# Reshaping a minibinder against a streptococcal DUF1803 protein

The target was a DUF1803 domain-containing protein from Streptococcus, possibly a single domain of it. Its site centred on a β-strand with an exposed edge, flanked by loops bearing both hydrophobic and polar side chains.

Target sequence: MIQIFNPSRLTRQPFFFKLINYLDRHDDVSLREIKREFANFANIDRSIEDYIKAGYVVRANKRYHQTVPLLGDVMDLSFDQEVFVRDDSPLYQELLNLRFETYLTNQTNQAVLVEKTDFLRNQLTLSNYFYKLKQQYPLTNQQQKLHALLGDVNPEYALKYMTTFLLKYGRKTELMQKRRDIFVDALAILGYITPNEAGRYELCLDFDKATLTFRAKESVDFSSSKL

Starting binder, 90 residues long: DRRFERLAARFARNIRRDSDEPEIARVLRDLFEQIRRSRDPRRAFARFRRRVARSRKGDGMVTLQVLEADGRIILAQLRFDGRVIFFRIR

Predicted structure:
Amino acid sequence: MIQIFNPSRLTRQPFFFKLINYLDRHDDVSLREIKREFANFANIDRSIEDYIKAGYVVRANKRYHQTVPLLGDVMDLSFDQEVFVRDDSPLYQELLNLRFETYLTNQTNQAVLVEKTDFLRNQLTLSNYFYKLKQQYPLTNQQQKLHALLGDVNPEYALKYMTTFLLKYGRKTELMQKRRDIFVDALAILGYITPNEAGRYELCLDFDKATLTFRAKESVDFSSSKL
Amino acid sequence: DRRFERLAARFARNIRRDSDEPEIARVLRDLFEQIRRSRDPRRAFARFRRRVARSRKGDGMVTLQVLEADGRIILAQLRFDGRVIFFRIR
Repeated sequence: MIQIFNPSRLTRQPFFFKLINYLDRHDDVSLREIKREFANFANIDRSIEDYIKAGYVVRANKRYHQTVPLLGDVMDLSFDQEVFVRDDSPLYQELLNLRFETYLTNQTNQAVLVEKTDFLRNQLTLSNYFYKLKQQYPLTNQQQKLHALLGDVNPEYALKYMTTFLLKYGRKTELMQKRRDIFVDALAILGYITPNEAGRYELCLDFDKATLTFRAKESVDFSSSKL
Repeated sequence: DRRFERLAARFARNIRRDSDEPEIARVLRDLFEQIRRSRDPRRAFARFRRRVARSRKGDGMVTLQVLEADGRIILAQLRFDGRVIFFRIR
């Protein structure tokens, strides 16, 4: 099957995915056949015209063909690029295993948070969480725990307060937080801090005091659903 | 060289969006030149972040994304204030 990553508003439609894969497996497909196979979808005619205009479907001699641009090489990727790839291609596994570093900073303090993130954005990281909210992509169960705390909090505001707390580790190895604080709780959910038996928080990030850089370890793999 | 021309065109579009902020435009041009000359965009990003923090008070988030293969950086992407600037190094 042709799989879609970082889908646009058009290509995230369930009908789009089903139609392009039907066209990929069948020859000489007419509009009547499409309407019969996909009778449960509304606005088929309009959707097909939108797909033709966007260059994902072509109509020739009253027959329909998919023309999605399949990924040729991982080296041709851009971050957050919409990607079409066959799930039996070696490129598919290369994409699933792709990891990149994401450096997060704010304009209030000098802290740098470094996260190792995945192409699918399923790792439980602060940057993946904000990306999915902005794109309105579905959250994983672990990402939803973070959403339950942060809600509609502005991402830059959240990063500012989280890094302000983390900077206290420049002077102490354990931090007390007696009042409930959503940003401290979020850091714990992310696995960047952890409570010890005394109820104090210990740092789980690698901290470089000279550069004020906090480096996260890669998340546990089983919490990231494989596709 | 065609990859450089595409990068330069994207950079120019981002600079035009920043025409009302001449200090930011200068910093972005300097960042672009440093990344062009540098094997490690992480150093250029650290200088950019420090300059932006000095010149502008706010809660804007600046991110750098780096893809590395075989010990070499092959792609970097900067996000600042709704702008995306991306650099293909190979």

Every structure and outcome here was computed rather than measured, so each statement about binding is a prediction from a modelled interface.

At the start, the binder's first strand paired with the target strand, with V62, L64 and V66 forming backbone hydrogen bonds to target T105, Y103 and E101. The binder's third helix lay over target Y103 and T105, while its second and third strands met the region around target F79. Each candidate was built on the current lead, the best design up to that point.

## The third helix and the F79 loop

The first candidate, R50I+V52I, was predicted to diminish binding. In the starting helix, R50 only grazed target Q110, and V52 rested against target Q107. The variant could not be placed reliably on the target, so its contacts offered no explanation.

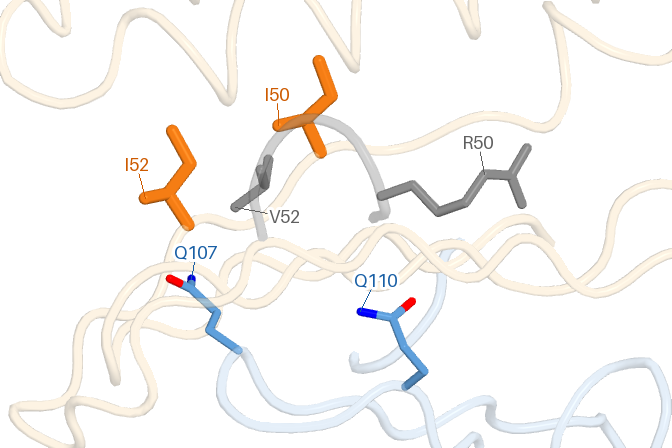
R50I+V52I is laid onto the earlier design's pose, with old side chains in gray, new ones in orange and target Q107 and Q110 in blue. These views use one predicted model apiece and draw its polar contacts as dashes; a bond that most other predictions lack is treated as absent in the text.

With R49M+L75Y, predicted affinity increased greatly, and this candidate became the current lead. On the helix, R49 had touched target T105 and hydrogen-bonded to Q110. M49 gave up that bonding and lay against both Y103 and T105, a surface that plausibly suits a flexible, nonpolar side chain. On the second strand, L75 had leaned on target S78 and F79, whereas Y75 contacted L77 and F79 and hydrogen-bonded to their backbone. Binder R43 also gained a salt bridge to target D208. Neither replacement was tested alone, so neither could claim the gain.

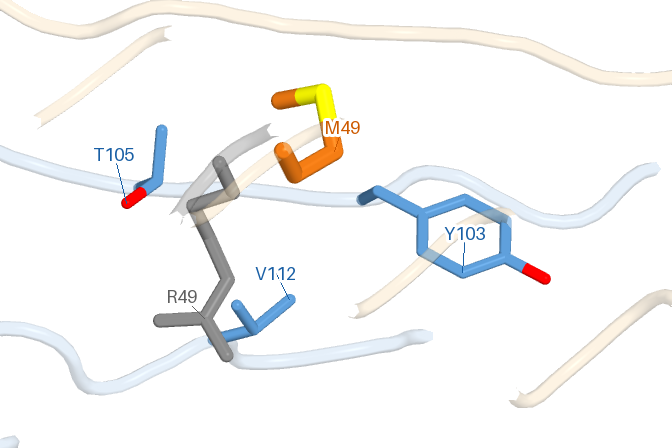
R49M is shown near target Y103, T105 and V112, with the old binder laid onto the new pose.

R50Y+R88S came out behind in the prediction. In the current lead, R50 now hydrogen-bonded to target Q110 and A210 and lay against Q110, V112, T211 and L212. Tyrosine kept most of the packing but none of the hydrogen bonds. On the third strand, the short S88 lost the bond that R88 had made to the backbone of target M75. Either loss of polar contact could have contributed.

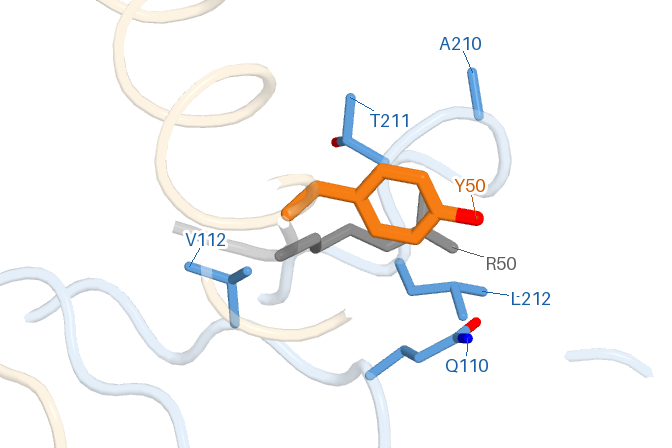
R50Y is shown among target Q110, V112, A210, T211 and L212.

R50H+A53T left predicted affinity about the same and was not kept. Histidine no longer reached target V112 or A210, but it hydrogen-bonded to the backbone of Q110 and T211. One helical turn along, A53 had only skimmed target T105 to Q107, while T53 settled against Q110. Histidine may have preserved enough of arginine's polar role, or threonine may have offset a loss.

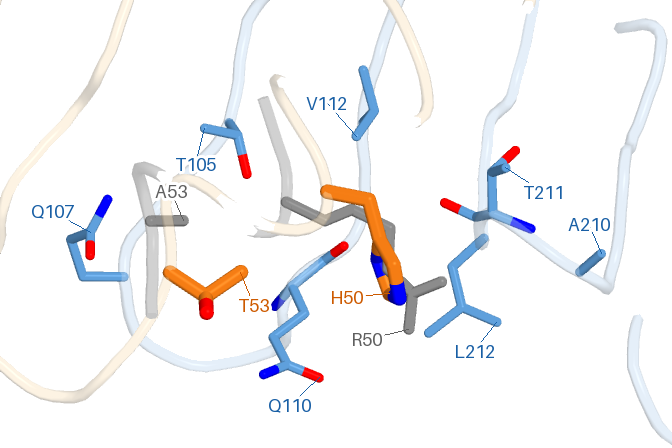
R50H+A53T is shown with nearby target residues, including Q107, Q110, T211 and L212.

## The pairing strand and the loop before it

The modelled interaction got much weaker with L64I+Q77W. L64 had sat in the middle of the strand pairing, bonded to the backbone of target Y103 and nestled against that residue. Q77, on the second strand, had lightly brushed target F79 and D80. No dependable pose emerged for the variant. Branching next to the backbone at 64 or a bulky ring at 77 might have disturbed the fit, but the two could not be separated.

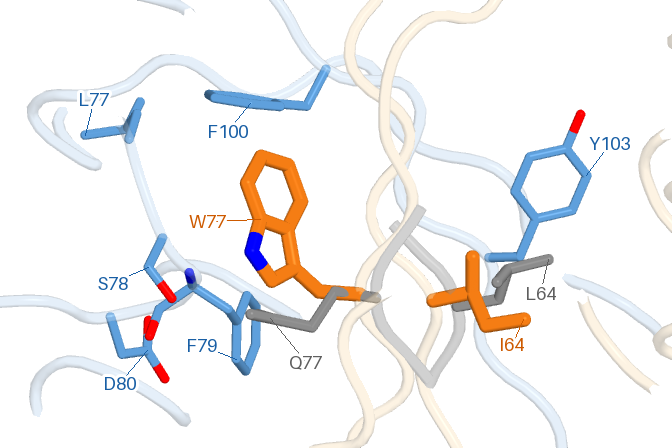
L64I+Q77W is shown with target L77 to D80, F100 and Y103.

R56N+K57H, in the loop after the helix, was disfavored by the calculation. R56 had lain against target Q107 and bonded to it through its own backbone, whereas N56 made no lasting contact. H57 formed a hydrogen bond to Q107, which K57 had hardly reached, but this apparently did not compensate.

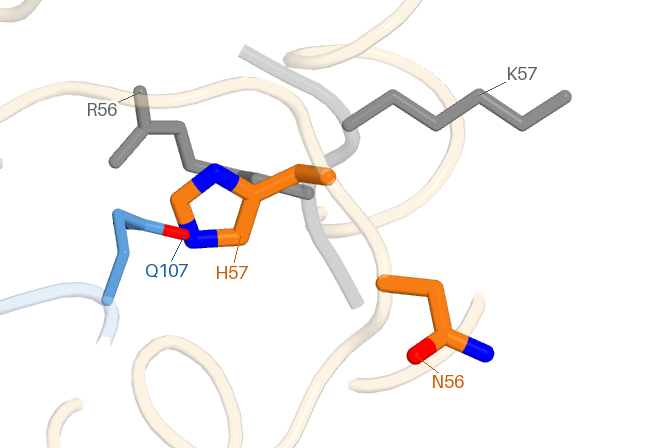
R56N+K57H is shown beside target Q107.

V66L was predicted to boost binding and was carried forward. Like valine, leucine kept the first strand's backbone pairing with target E101 and sat against Y103. Elsewhere, binder M61 gained contact with target F130, and binder Y75 lost its bond to the backbone of target F79. The larger side chain may have shifted how the binder sat, although the unchanged local contacts did not explain the gain.

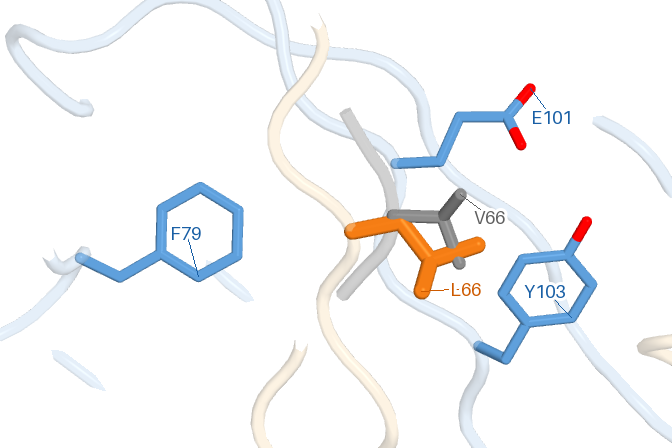
V66L is shown with target F79, E101 and Y103.

## The rim of the site

Y75F made no appreciable difference to the prediction, so tyrosine stayed. Both rings rested on target S78 and F79. By this stage Y75 made no hydrogen bond to the target, which was probably why its hydroxyl was dispensable.

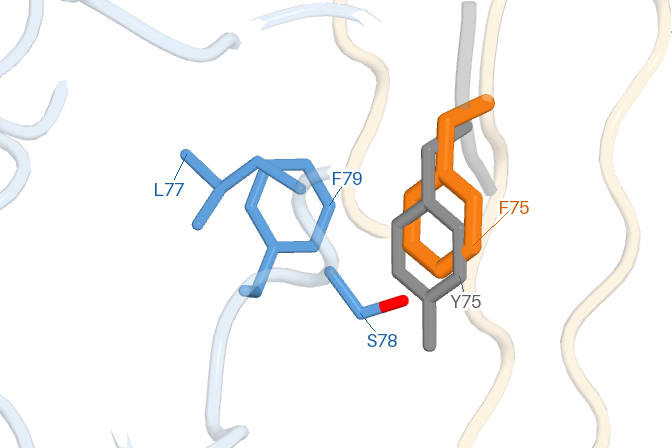
Y75F is shown beside target L77, S78 and F79.

Predicted affinity decreased sharply with V52Q+E68D. Helix residue V52 had no persistent target contact in the current lead, and E68, on the first strand, lay near the similarly charged target E101. Aspartate shortens that side chain without removing its charge. The variant had no trustworthy pose, leaving the cause unresolved.

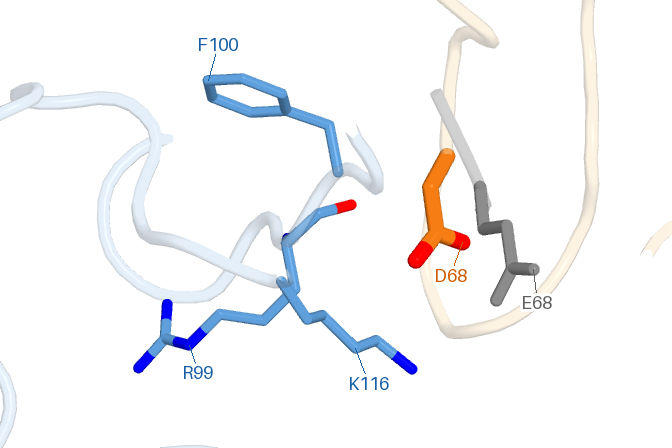
E68D is shown near target R99, F100 and K116, with the variant laid onto the earlier design's pose.

The calculation disfavored G60R+R88F. In the loop, R60 kept glycine's backbone pairing with target Q107 but exchanged a further hydrogen bond for packing. R88 had bonded to target S78 and the backbone of M75, D76 and L77, while F88 found no stable contact. Phenylalanine cannot donate hydrogen bonds to backbone carbonyls as arginine does, which may have mattered, as may the loss of glycine's flexibility.

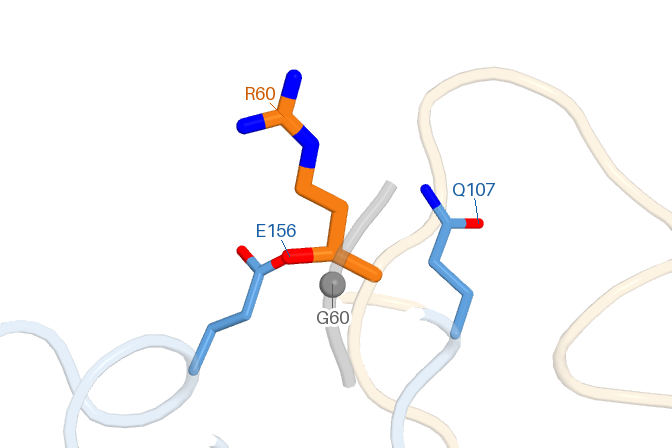
G60R is shown with target Q107 and E156.

## Around target Y103 and M75

F45I+I74T came out ahead in the prediction and became the current lead. On the helix, I45 lay against target Y103 as phenylalanine had. On the second strand, the smaller, more polar T74 retained isoleucine's contact with target M75. Binder M61 gained contact with target L104, while some backbone bonds from the binder's loop to target Q107 disappeared. These mixed changes did not clearly explain the gain or assign it to either replacement.

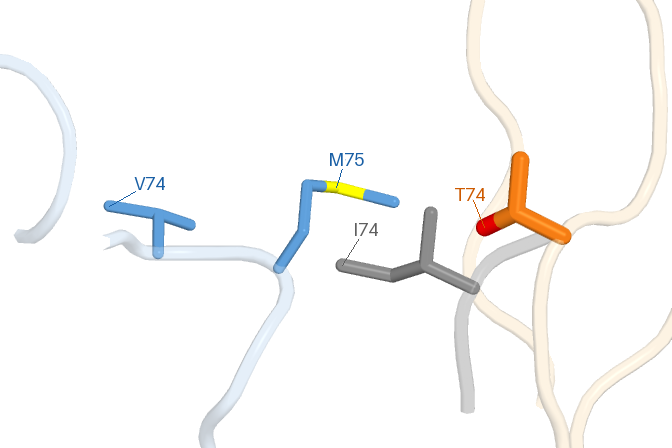
I74T is shown beside target V74 and M75.

The reversal L66V left the modelled interaction essentially unchanged, and leucine was retained. Valine made the same backbone bond to target E101 and the same contact with Y103. Leucine's earlier advantage therefore seemed to depend on the surrounding sequence, a reason to revisit a position after others change.

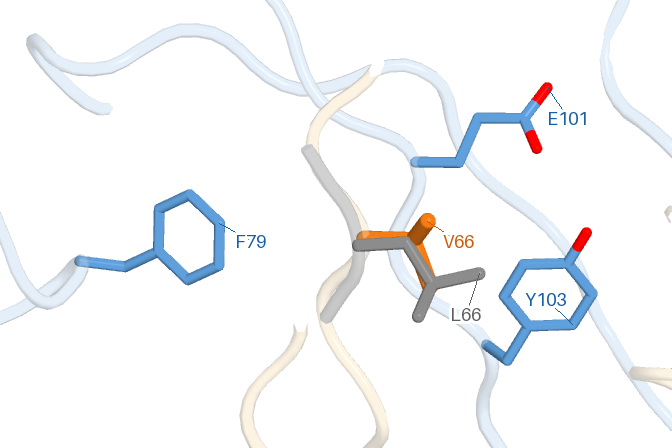
L66V is shown with target F79, E101 and Y103.

## The helix end near target Q107

A53L+A76E was predicted to diminish binding severely. L53 pressed against target N106, Q107 and Q110, where alanine had made only glancing contact. On the second strand, A76 had just reached target F79, and E76 made no sustained contact. Binder V62, T63 and L64 all lost packing against the target strand, suggesting that the added bulk, the new charge or both had disturbed the centre of the interface.

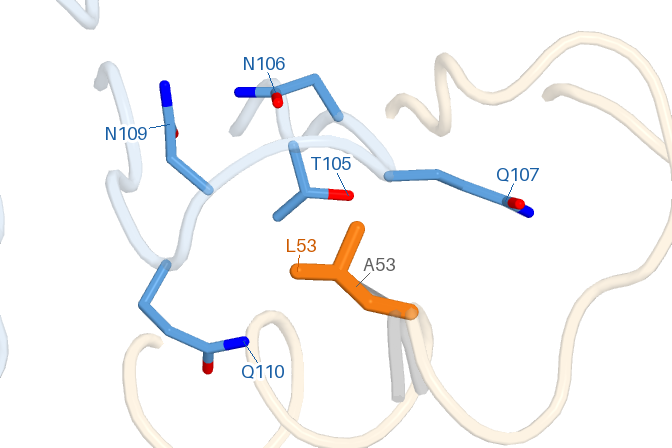
A53L is shown among target T105, N106, Q107, N109 and Q110.

A53I+M61K fell far behind in the prediction. I53 settled on target T105, while binder V62 lost its packing there. On the first strand, M61 had touched target L104, F130 and L159, but K61 left this hydrophobic patch and lay against E156 without forming a salt bridge. Crowding at 53 and lost nonpolar contact at 61 were both plausible causes.

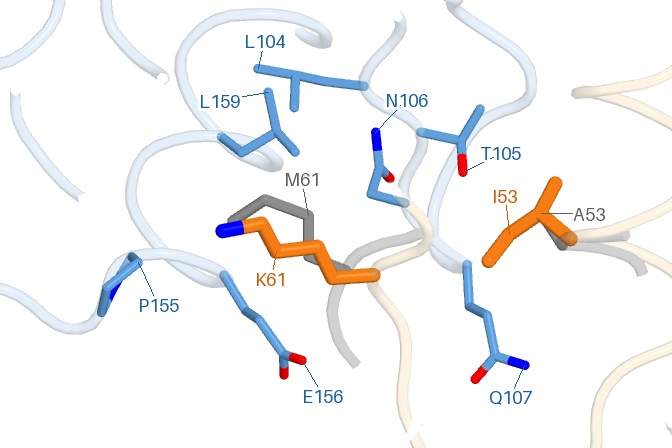
A53I+M61K is shown with target L104 to Q107, P155, E156 and L159.

## The sheet and helix contacts

L66V+Y75L was favored by the calculation and carried forward, restoring both starting residues. V66 kept the contacts with target E101 and Y103. Y75 had touched target M75 and F79, whereas L75 touched only F79, which binder F86 now also reached. Because L66V alone had been neutral in this same lead, the gain probably came from Y75L or from the combination. The smaller leucine may have made room for F86.

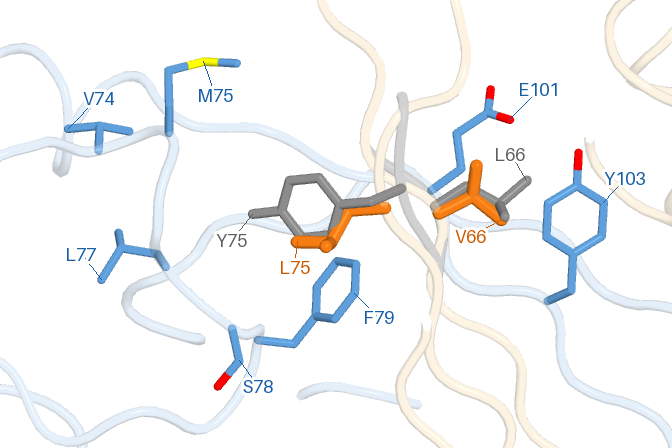
L66V+Y75L is shown with nearby target residues, including M75, F79, E101 and Y103.

With R50M, the modelled interaction got weaker. R50 had stretched across target V112, T211 and L212, while methionine touched only T211. Arginine made no hydrogen bond to the target in this lead, so its reach or charge may have been what counted.

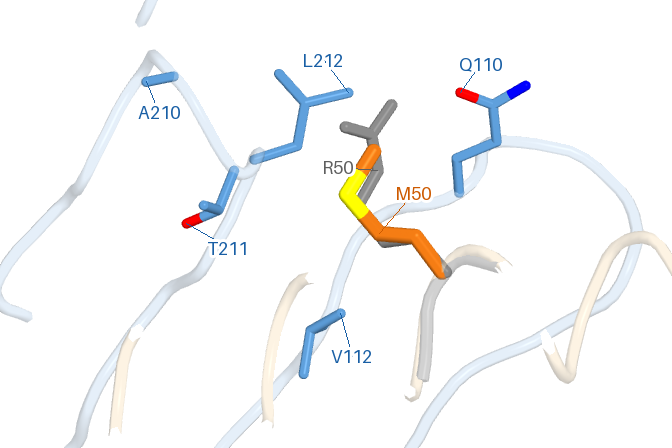
R50M is shown among target Q110, V112, A210, T211 and L212.

## The interface as a whole

The best design overall was the lead produced by L66V+Y75L. It differed from the start by F45I+R49M+I74T, had a confidently modelled interface and was predicted to bind far more strongly.

Final sequence: DRRFERLAARFARNIRRDSDEPEIARVLRDLFEQIRRSRDPRRAIARFMRRVARSRKGDGMVTLQVLEADGRITLAQLRFDGRVIFFRIR

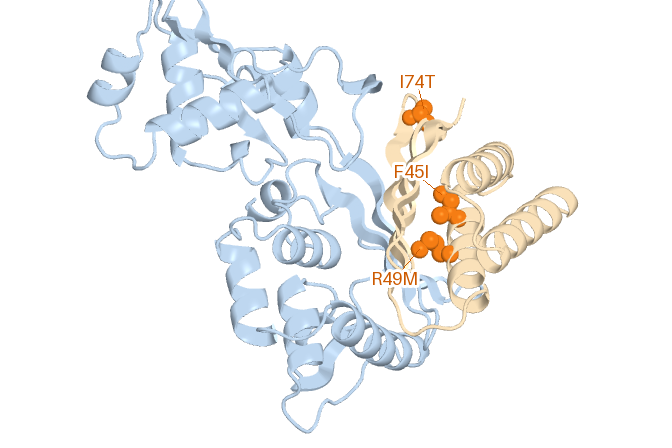
The whole final complex is shown with the target in pale blue, the binder in pale orange and the side chains that differ from the start as orange spheres.

The predictions favored a binder that extended the target's sheet, pairing V62, L64 and V66 with target T105, Y103 and E101. Valine or leucine served at 66, and the nonpolar helix residues I45 and M49 covered target Y103. Hydrophobic side chains also suited the flanks, with M61 against target F130 and L159, and L67, L75 and F86 around target F79.

At the rim, the favored designs kept arginines. R42, R43 and R79 formed salt bridges with target E101, D208 and D80, R88 bonded to the backbone of target M75, and R50 spanned target V112, T211 and L212. Histidine, paired with A53T, was the only alternative at 50 that held level.

The calculation disfavored methionine at 50. It also disfavored candidates with large aliphatic residues at 53, new charges at 61 or 76, no arginine at 88, or an altered loop facing target Q107, along with L64I+Q77W and both candidates that replaced V52. Apart from R50M, these warnings came from paired replacements, so they marked combinations to avoid more firmly than individual residues.